Student: The target is a DUF6188 family protein from Thermocrispum, possibly a single domain of it: MDLGVAGQFIAEATGEFALVVRTDGGVEVRVESDFTVSGNRGTVTYSPDTITDSTVFNWLVGKRIIAAVVDDAGALTMTLADGTKISVPPDEEFEAWTLAGPGARKIVSMPGGELTVFSGDK

The starting design is this minibinder: QTEEQRLSLRIFASKAKRYQNRVAWELFKAGDISEEQLEEIMNQEISVDLDAAGEQFLAAFEGIELSPRSRAVYELQAGRLLKEYDEVRRLLQ

Co-folded model of the target and the binder:
Amino acid sequence: MDLGVAGQFIAEATGEFALVVRTDGGVEVRVESDFTVSGNRGTVTYSPDTITDSTVFNWLVGKRIIAAVVDDAGALTMTLADGTKISVPPDEEFEAWTLAGPGARKIVSMPGGELTVFSGDK
Amino acid sequence: QTEEQRLSLRIFASKAKRYQNRVAWELFKAGDISEEQLEEIMNQEISVDLDAAGEQFLAAFEGIELSPRSRAVYELQAGRLLKEYDEVRRLLQ
């Protein structure tokens, strides 16, 4: 599934109990489960429950999203123009990530990776 | 209210929401609630007020007949939240 955010820029990236990325296209992606950030700096895995510094991901601000896709297992991969890749596997116990978009669009990666899609109003 | 207390309340509210969503998902899979009810629960924001957060968790499932599997998941998550409620309540004293 393509999340339809390619070409948008990250306008805000905060890291308190979650990674929250907001785009200039009015999309919010909230990551509440373990995720991996990889790129020129190597690979780092984060546990959102332990992130209490809201500024830890400020370096993402201004970067352009070139792809954001969800595989059949419910894993999210977001690729940025600078080569940064944010990878969110499904979580067996809790929701792993959510997307909120314009028109009350909402997508949730449910426990086990199944997606629930809530249609928004026009 | 201190910075530490404020942080602890936000952590509690976050966990209460996660536990509530976990229960709601199980109820939906079991057929105990509809997709519309699942969406309503998942869209609920939980207060950072300690007692209000606990009440919101409980209220979401009030009056719903739970299958045995759903009840087991509910009791597990409610027990986890109660333990954390007690810890935060002591910190606020």
């Amino acid at each position: 599934m393509d999340l339809g955010v390619a070409g948008q820029f990250i306008a805000e990236a905060t890291g308190e109990f979650a990674l929250v990325v907001r785009t200039d296209g009015g999309v919010e992606v909230r990551v509440e489960s373990d995720f991996t950030v990889s790129g020129n700096r190597g690979t780092v895995t984060y546990s959102p429950d332990t992130i209490t510094d809201s500024t830890v991901f400020n370096w993402l601000v201004g970067k352009r999203i070139i792809a954001a896709v969800v595989d059949d297992a419910g894993a999210l991969t977001m690729t940025l123009a600078d080569g940064t890749k944010i990878s969110v596997p499904p979580d067996e116990e809790f929701e792993a990530w959510t997307l909120a978009g314009p028109g009350a669009r909402k997508i949730v990666s449910m426990p086990g990776g199944e997606l629930t899609v809530f249609s928004g109003d026009k | 209210q201190t910075e530490e207390q404020r942080l602890s309340l936000r952590i509690f509210a976050s966990k209460a929401k996660r536990y509530q969503n976990r229960v709601a998902w199980e109820l939906f899979k079991a057929g105990d609630i509809s997709e519309e009810q699942l969406e309503e629960i998942m869209n609920q924001e939980i207060s950072v007020d300690l007692d209000a957060a606990g009440e919101q968790f409980l209220a979401a499932f009030e009056g719903i007949e739970l299958s045995p599997r759903s009840r087991a998941v509910y009791e597990l998550q409610a027990g986890r939240l109660l333990k954390e409620y007690d810890e935060v309540r002591r910190l606020l004293q």

Tutor: All structures and outcomes here are computed predictions, and none is measured.

Student: Does R18→I leave the binder binding better or worse than the starting design?

Tutor: Worse, by prediction. R18, on the binder's first helix, forms a salt bridge with the target's D49, hydrogen-bonds to the backbone of its E32 and rests against its F94. Isoleucine can make neither polar link, and the variant has no reliable docked position. The starting design remains the current lead.

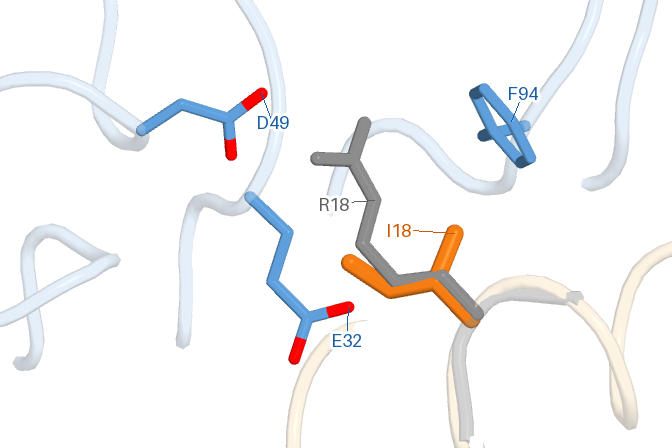
R18→I is laid onto the earlier pose near E32, D49 and F94, with the old side chain gray, the new one orange and target residues blue. Each close-up shows one of several predicted models, with close polar atoms joined by dashes; the text counts only contacts that most of the models share.

Student: Is R10→Y/R22→Y beneficial, detrimental or neutral?

Tutor: It is predicted to be detrimental. Both arginines lie on helix 1. R10 pairs with the target's E16 and touches its F17, while R22 hydrogen-bonds to the target's E93 backbone and contacts its F94 and P111. With tyrosines, the placement becomes uncertain. Losing positive charge beside acidic residues may be the cause, but neither edit can be blamed alone.

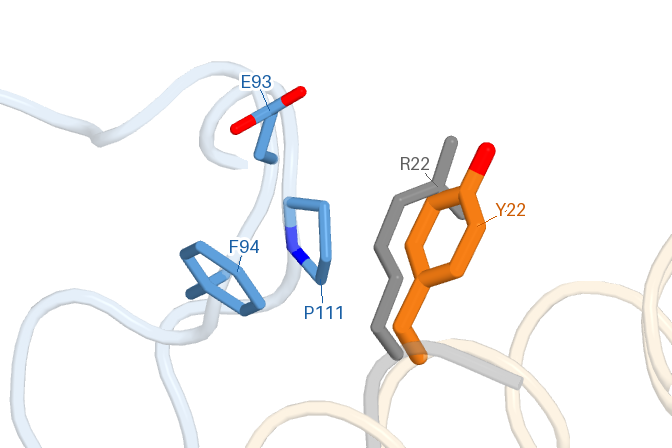
R22→Y is shown with target residues E93, F94 and P111.

Student: Does R18→S push affinity up or down?

Tutor: Down, in the prediction, again without a trustworthy pose. Serine is polar, but it is uncharged and probably too short to replace arginine's contacts with the target's E32, D49 and F94.

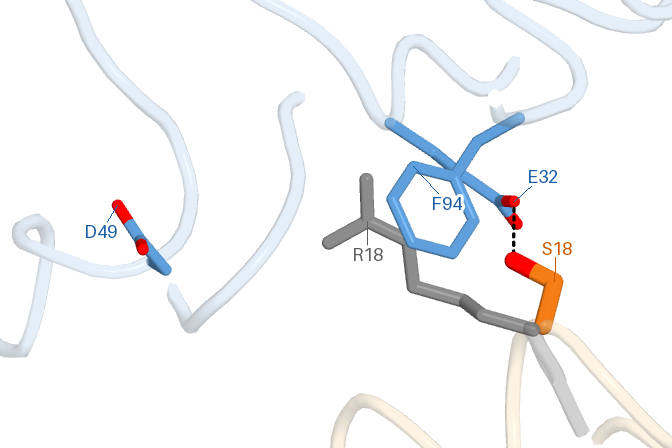
R18→S is shown with target residues E32, D49 and F94.

Student: After R18→Q/E39→M, how well does the binder bind?

Tutor: It is expected to bind about as well as before, so the current lead stays. Q18 still lies against the target's F94 but loses the links to its E32 and D49. On helix 2, M39 touches the target's F118, as E39 does. Meanwhile, the binder's K15 picks up a salt bridge with the target's D49, and the binder's M42 reaches the target's V108. These new contacts may compensate, so this round doesn't show that glutamine alone is harmless.

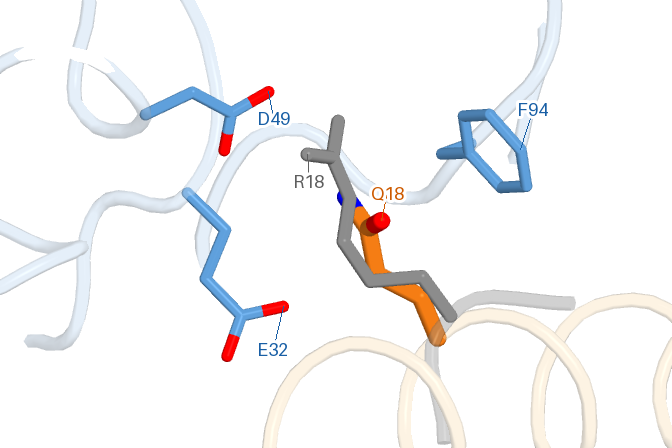
R18→Q is shown with target residues E32, D49 and F94.

Student: Would R80→K disrupt binding?

Tutor: No, predicted binding looks undisturbed. R80, on helix 4, forms a salt bridge with the target's E93, and lysine, also long and positive, preserves it. With no gain, the current lead keeps arginine.

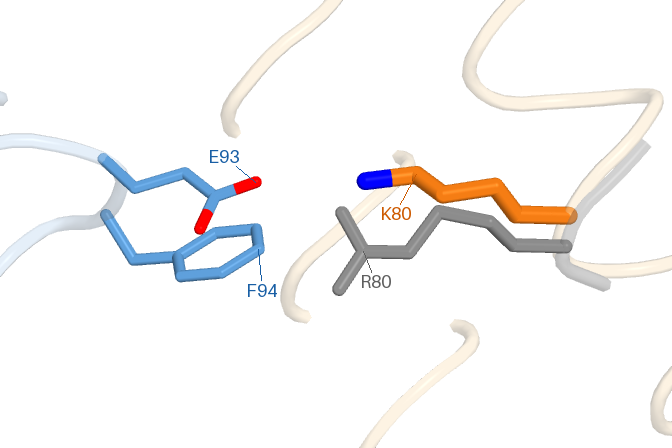
R80→K is shown with target residues E93 and F94.

Student: Is E36→D/E40→A expected to enhance or reduce affinity?

Tutor: It is expected to enhance it, and the pair joins the current lead. Neither position, both on helix 2, holds a lasting contact with the target before or after, so contacts don't explain the gain. Shedding a negative charge near an acidic target could help, but that is conjecture, and the two edits' shares are unknown.

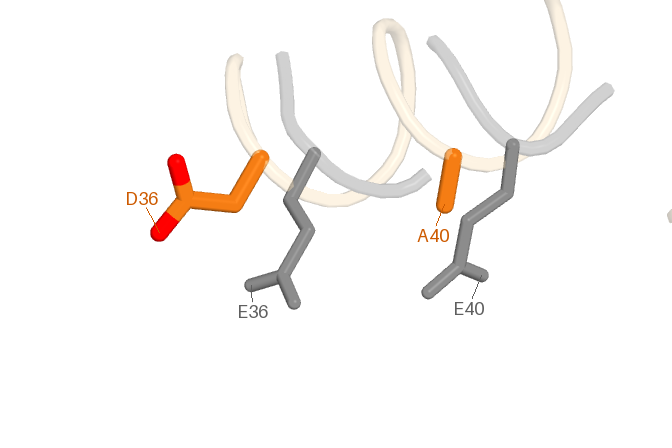
E36→D/E40→A is shown, with no target residue close enough to draw.

Student: With Q77→N, does the binder hold the target more or less tightly than the current lead does?

Tutor: Neither, as modelled binding is about equal. Q77, on helix 4, only grazes the target's E93 and F94, and the shorter asparagine just brushes F94. There seems to be little here to lose, and the edit is not kept.

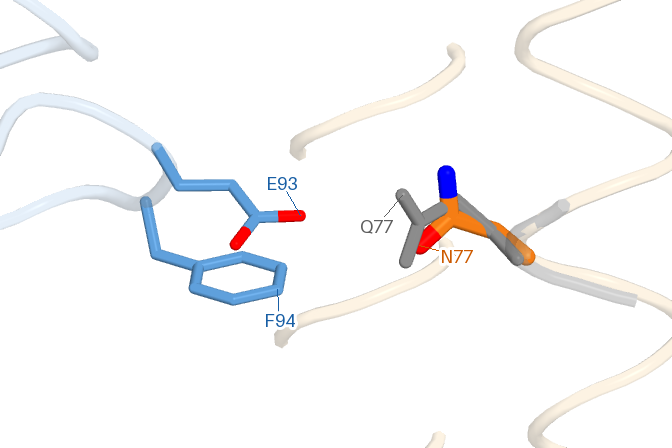
Q77→N is shown with target residues E93 and F94.

Student: Which label fits M42→F: beneficial, detrimental or neutral?

Tutor: Beneficial, by a large predicted margin, and it enters the current lead. In the preceding design, M42 on helix 2 touches the target's V108, M110 and F118 and makes a backbone hydrogen bond with its K106. Phenylalanine keeps V108 and M110 and adds the target's E95, giving up the others. A broad, rigid ring plausibly covers this hydrophobic strand surface better than flexible methionine does.

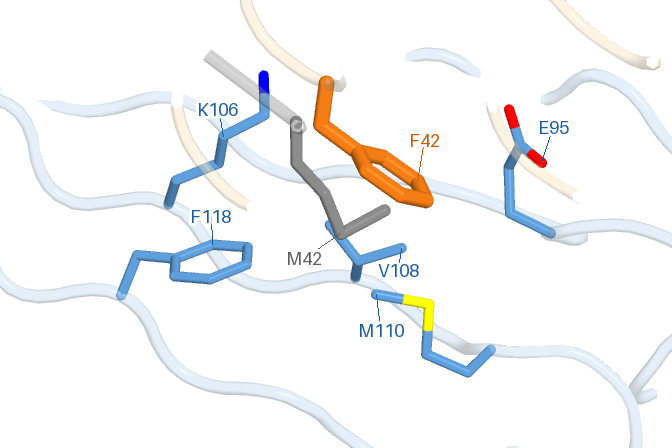
M42→F is shown with target residues E95, K106, V108, M110 and F118.

Student: Which way does F42→A/R80→G move affinity?

Tutor: Far down, according to the prediction, and the binder docks differently. Alanine loses the ring's contacts with the target's E95, V108 and M110, and glycine loses the salt bridge with its E93. Neither finds a stable replacement. Glycine may also loosen helix 4, but this round can't divide the loss between the edits.

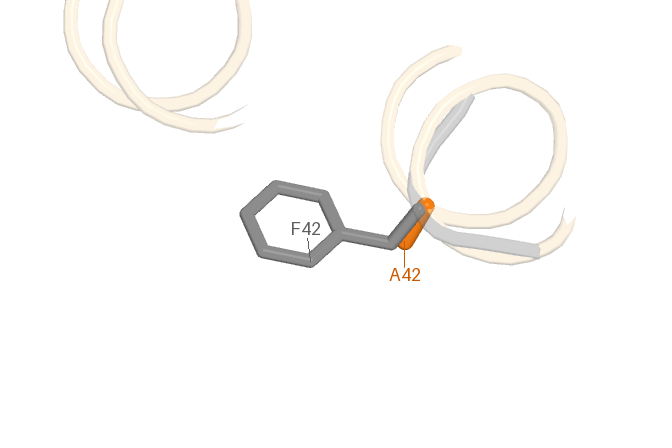
F42→A is shown with the old binder laid onto the new pose and no target residue close enough to draw.

Student: How well does the binder bind after G54→L?

Tutor: Much less well, the prediction says. Position 54, on helix 3, has no sustained contact with the target as either residue, so the contacts offer no explanation. Leucine might crowd the binder's own helices where only a small residue fits.

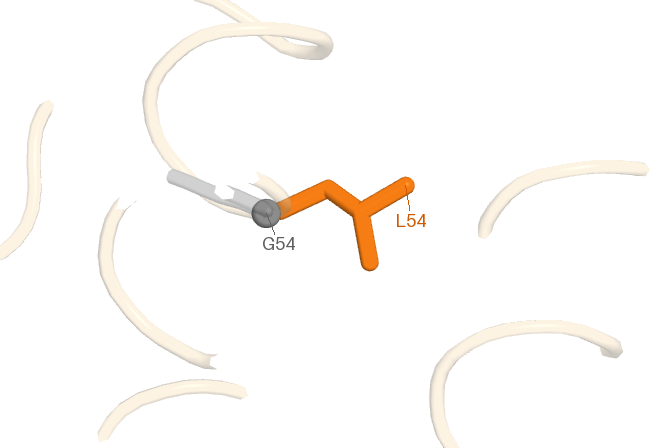
G54→L is shown, with no target residue close enough to draw.

Student: Would R80→A disrupt binding?

Tutor: Yes, predicted binding is severely disrupted. The salt bridge with the target's E93 disappears, and the binder shifts to another pose, where A80 merely skims the target's R30. In this design, the charge pair may help hold the orientation.

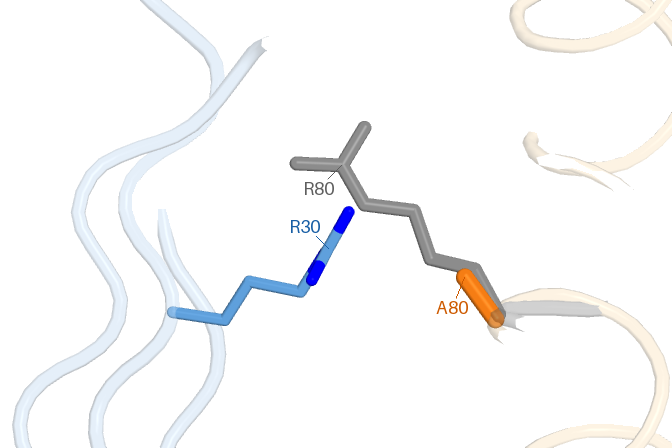
R80→A is shown near target residue R30, with the old binder laid onto the new pose.

Student: Should W25→N enhance or reduce affinity?

Tutor: It is expected to reduce it greatly. W25, on helix 1, spreads its rings over the target's M110, P111 and E114. Small, polar asparagine keeps no regular contact, and the pose changes. That suggests the tryptophan anchors the binder, beside the patch its F42 covers.

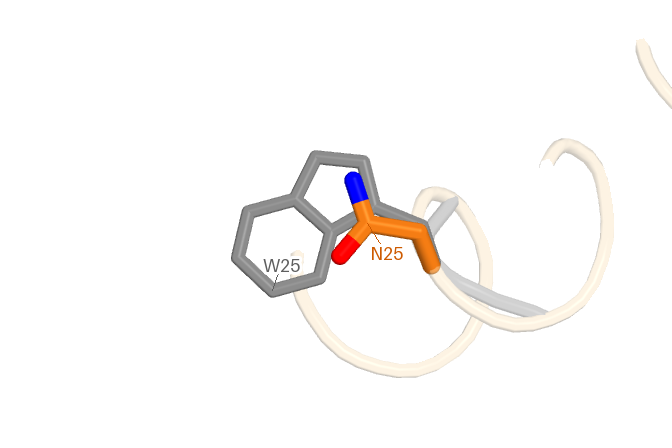
W25→N is shown with the old binder laid onto the new pose and no target residue close enough to draw.

Student: Does I11→T leave the binder binding better or worse than the current lead?

Tutor: Neither, it is predicted to be about equal. I11, on helix 1, leans against the target's F17, and so does threonine, whose similarly branched side chain retains a methyl group. The current lead keeps isoleucine.

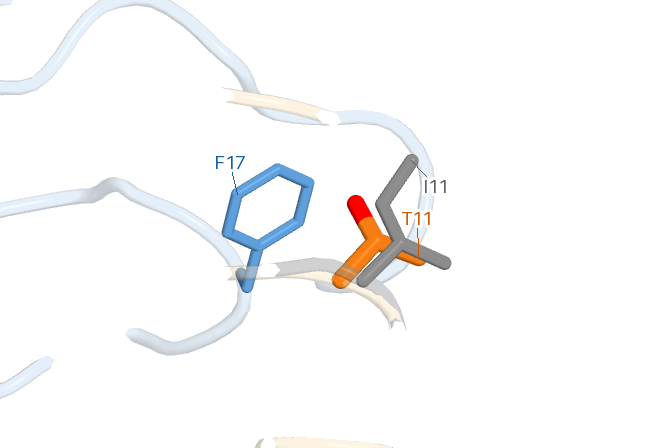
I11→T is shown with target residue F17.

Student: Would you call I11→L beneficial, detrimental or neutral?

Tutor: Beneficial in the prediction, and it is carried into the current lead. Leucine keeps the target's F17 and also reaches its D49. Nearby, the binder's R6 gains a salt bridge with the target's E16, and the binder's L7 settles against that glutamate too. Leucine branches farther from the backbone than isoleucine or threonine, which may seat this end of the helix better.

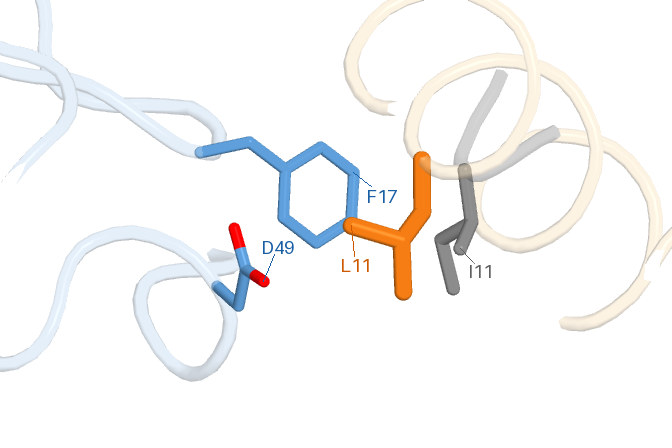
I11→L is shown with target residues F17 and D49.

Student: On this current lead, does R80→A push affinity up or down?

Tutor: Neither way, as computed, and it is not adopted. The salt bridge with the target's E93 is lost again, with nothing in its place, yet the earlier large penalty is absent. The two backgrounds differ only by I11→L, so the added helix 1 contacts may make the bridge dispensable. An edit's cost can depend on the rest of the design.

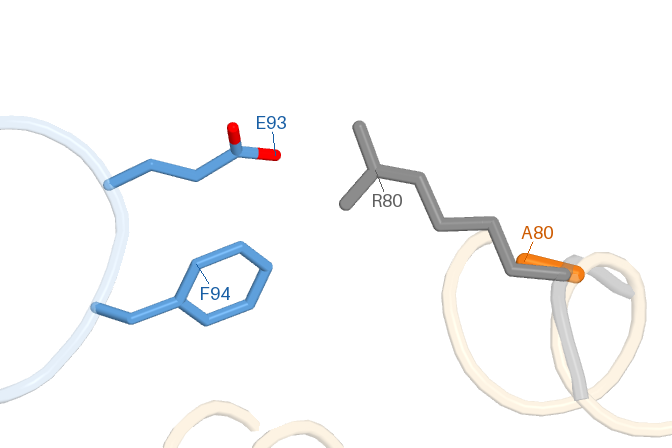
R80→A is shown with target residues E93 and F94.

Student: After L7→K/F42→L, how well does it bind?

Tutor: It is predicted to bind less well. L7 nestles against the target's E16, F17 and T52, which lysine only brushes, despite a charge that could suit E16. L42 touches the target's F118 instead of its V108 and M110. The binder's R6 also loses the target's E16, and its L11 loses the target's D49. Both hydrophobic patches seem less well covered, though either edit could be responsible.

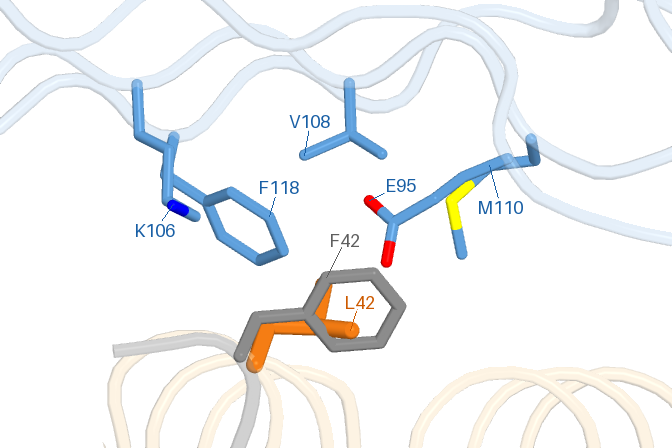
F42→L is shown with target residues E95, K106, V108, M110 and F118.

Student: Would R22→F/R80→Y disrupt binding?

Tutor: Yes, the predicted loss is large. F22 lies against the target's E93 and P111, but lacks arginine's hydrogen bond to the E93 backbone and its contact with the target's F94. Y80 loses the salt bridge, so both polar links to E93 are gone. On the binder's helix 2, F42 gains the target's F118, while E35 loses it and N43 loses its hydrogen bond to the target's K106. Since this lead tolerates alanine at 80, position 22 is a suspect, but tyrosine's bulk could also matter.

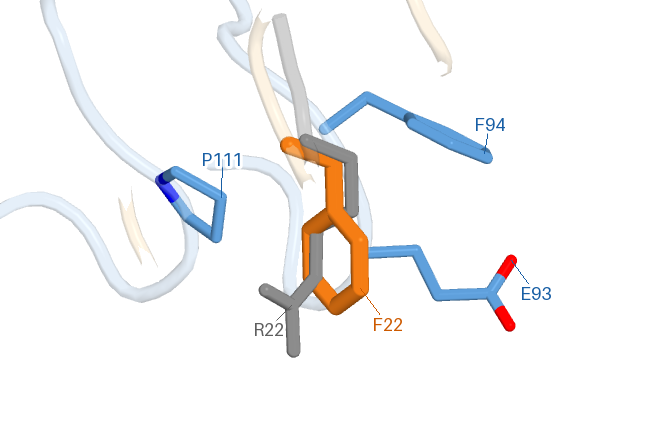
R22→F is shown with target residues E93, F94 and P111.

Student: Which design is best overall?

Tutor: The one carrying I11→L/E36→D/E40→A/M42→F. It is predicted to bind far better than the start, with a confidently modelled interface: QTEEQRLSLRLFASKAKRYQNRVAWELFKAGDISEDQLEAIFNQEISVDLDAAGEQFLAAFEGIELSPRSRAVYELQAGRLLKEYDEVRRLLQ

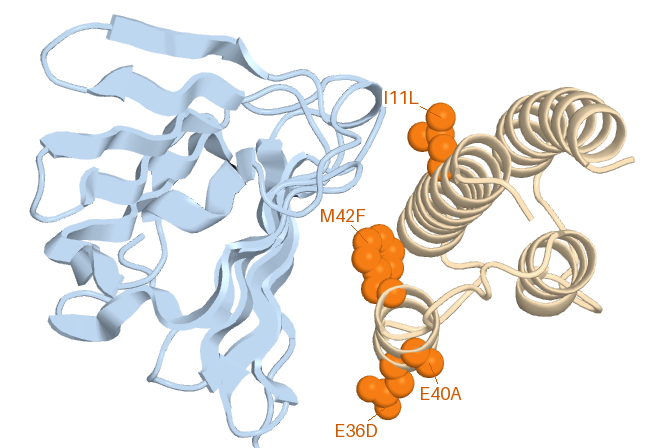
The final complex is shown with the target pale blue, the binder pale orange and side chains that differ from the start as orange spheres.

Student: What does this target want from a binder?

Tutor: The predictions favor large aromatic side chains over its hydrophobic patch: the binder's W25 against the target's M110 and P111, and the binder's F42 against the target's V108 and M110. Beside these, the binder's E35, L38 and E39 border the target's F118, and its N43 hydrogen-bonds to the target's K106. Near the target's F17, they favor leucine at binder position 11, with L7 alongside.

They also favor long, positive side chains facing the target's acidic loops and D49. The binder's R6 and R10 pair with the target's E16, R18 with its D49, and R22 with its E93 backbone. The binder's Y19 joins R18 and R22 around the target's F94, and its N21 hydrogen-bonds to the target's E95. Arginine or lysine at binder position 80 pairs with the target's E93, though that bridge appears optional once L11 is present.

The predictions argue against shrinking W25, putting isoleucine or serine at 18, or putting leucine at 54. Less certainly, because those edits come in pairs, they argue against aromatics in place of the interface arginines, lysine at 7 and smaller residues at 42.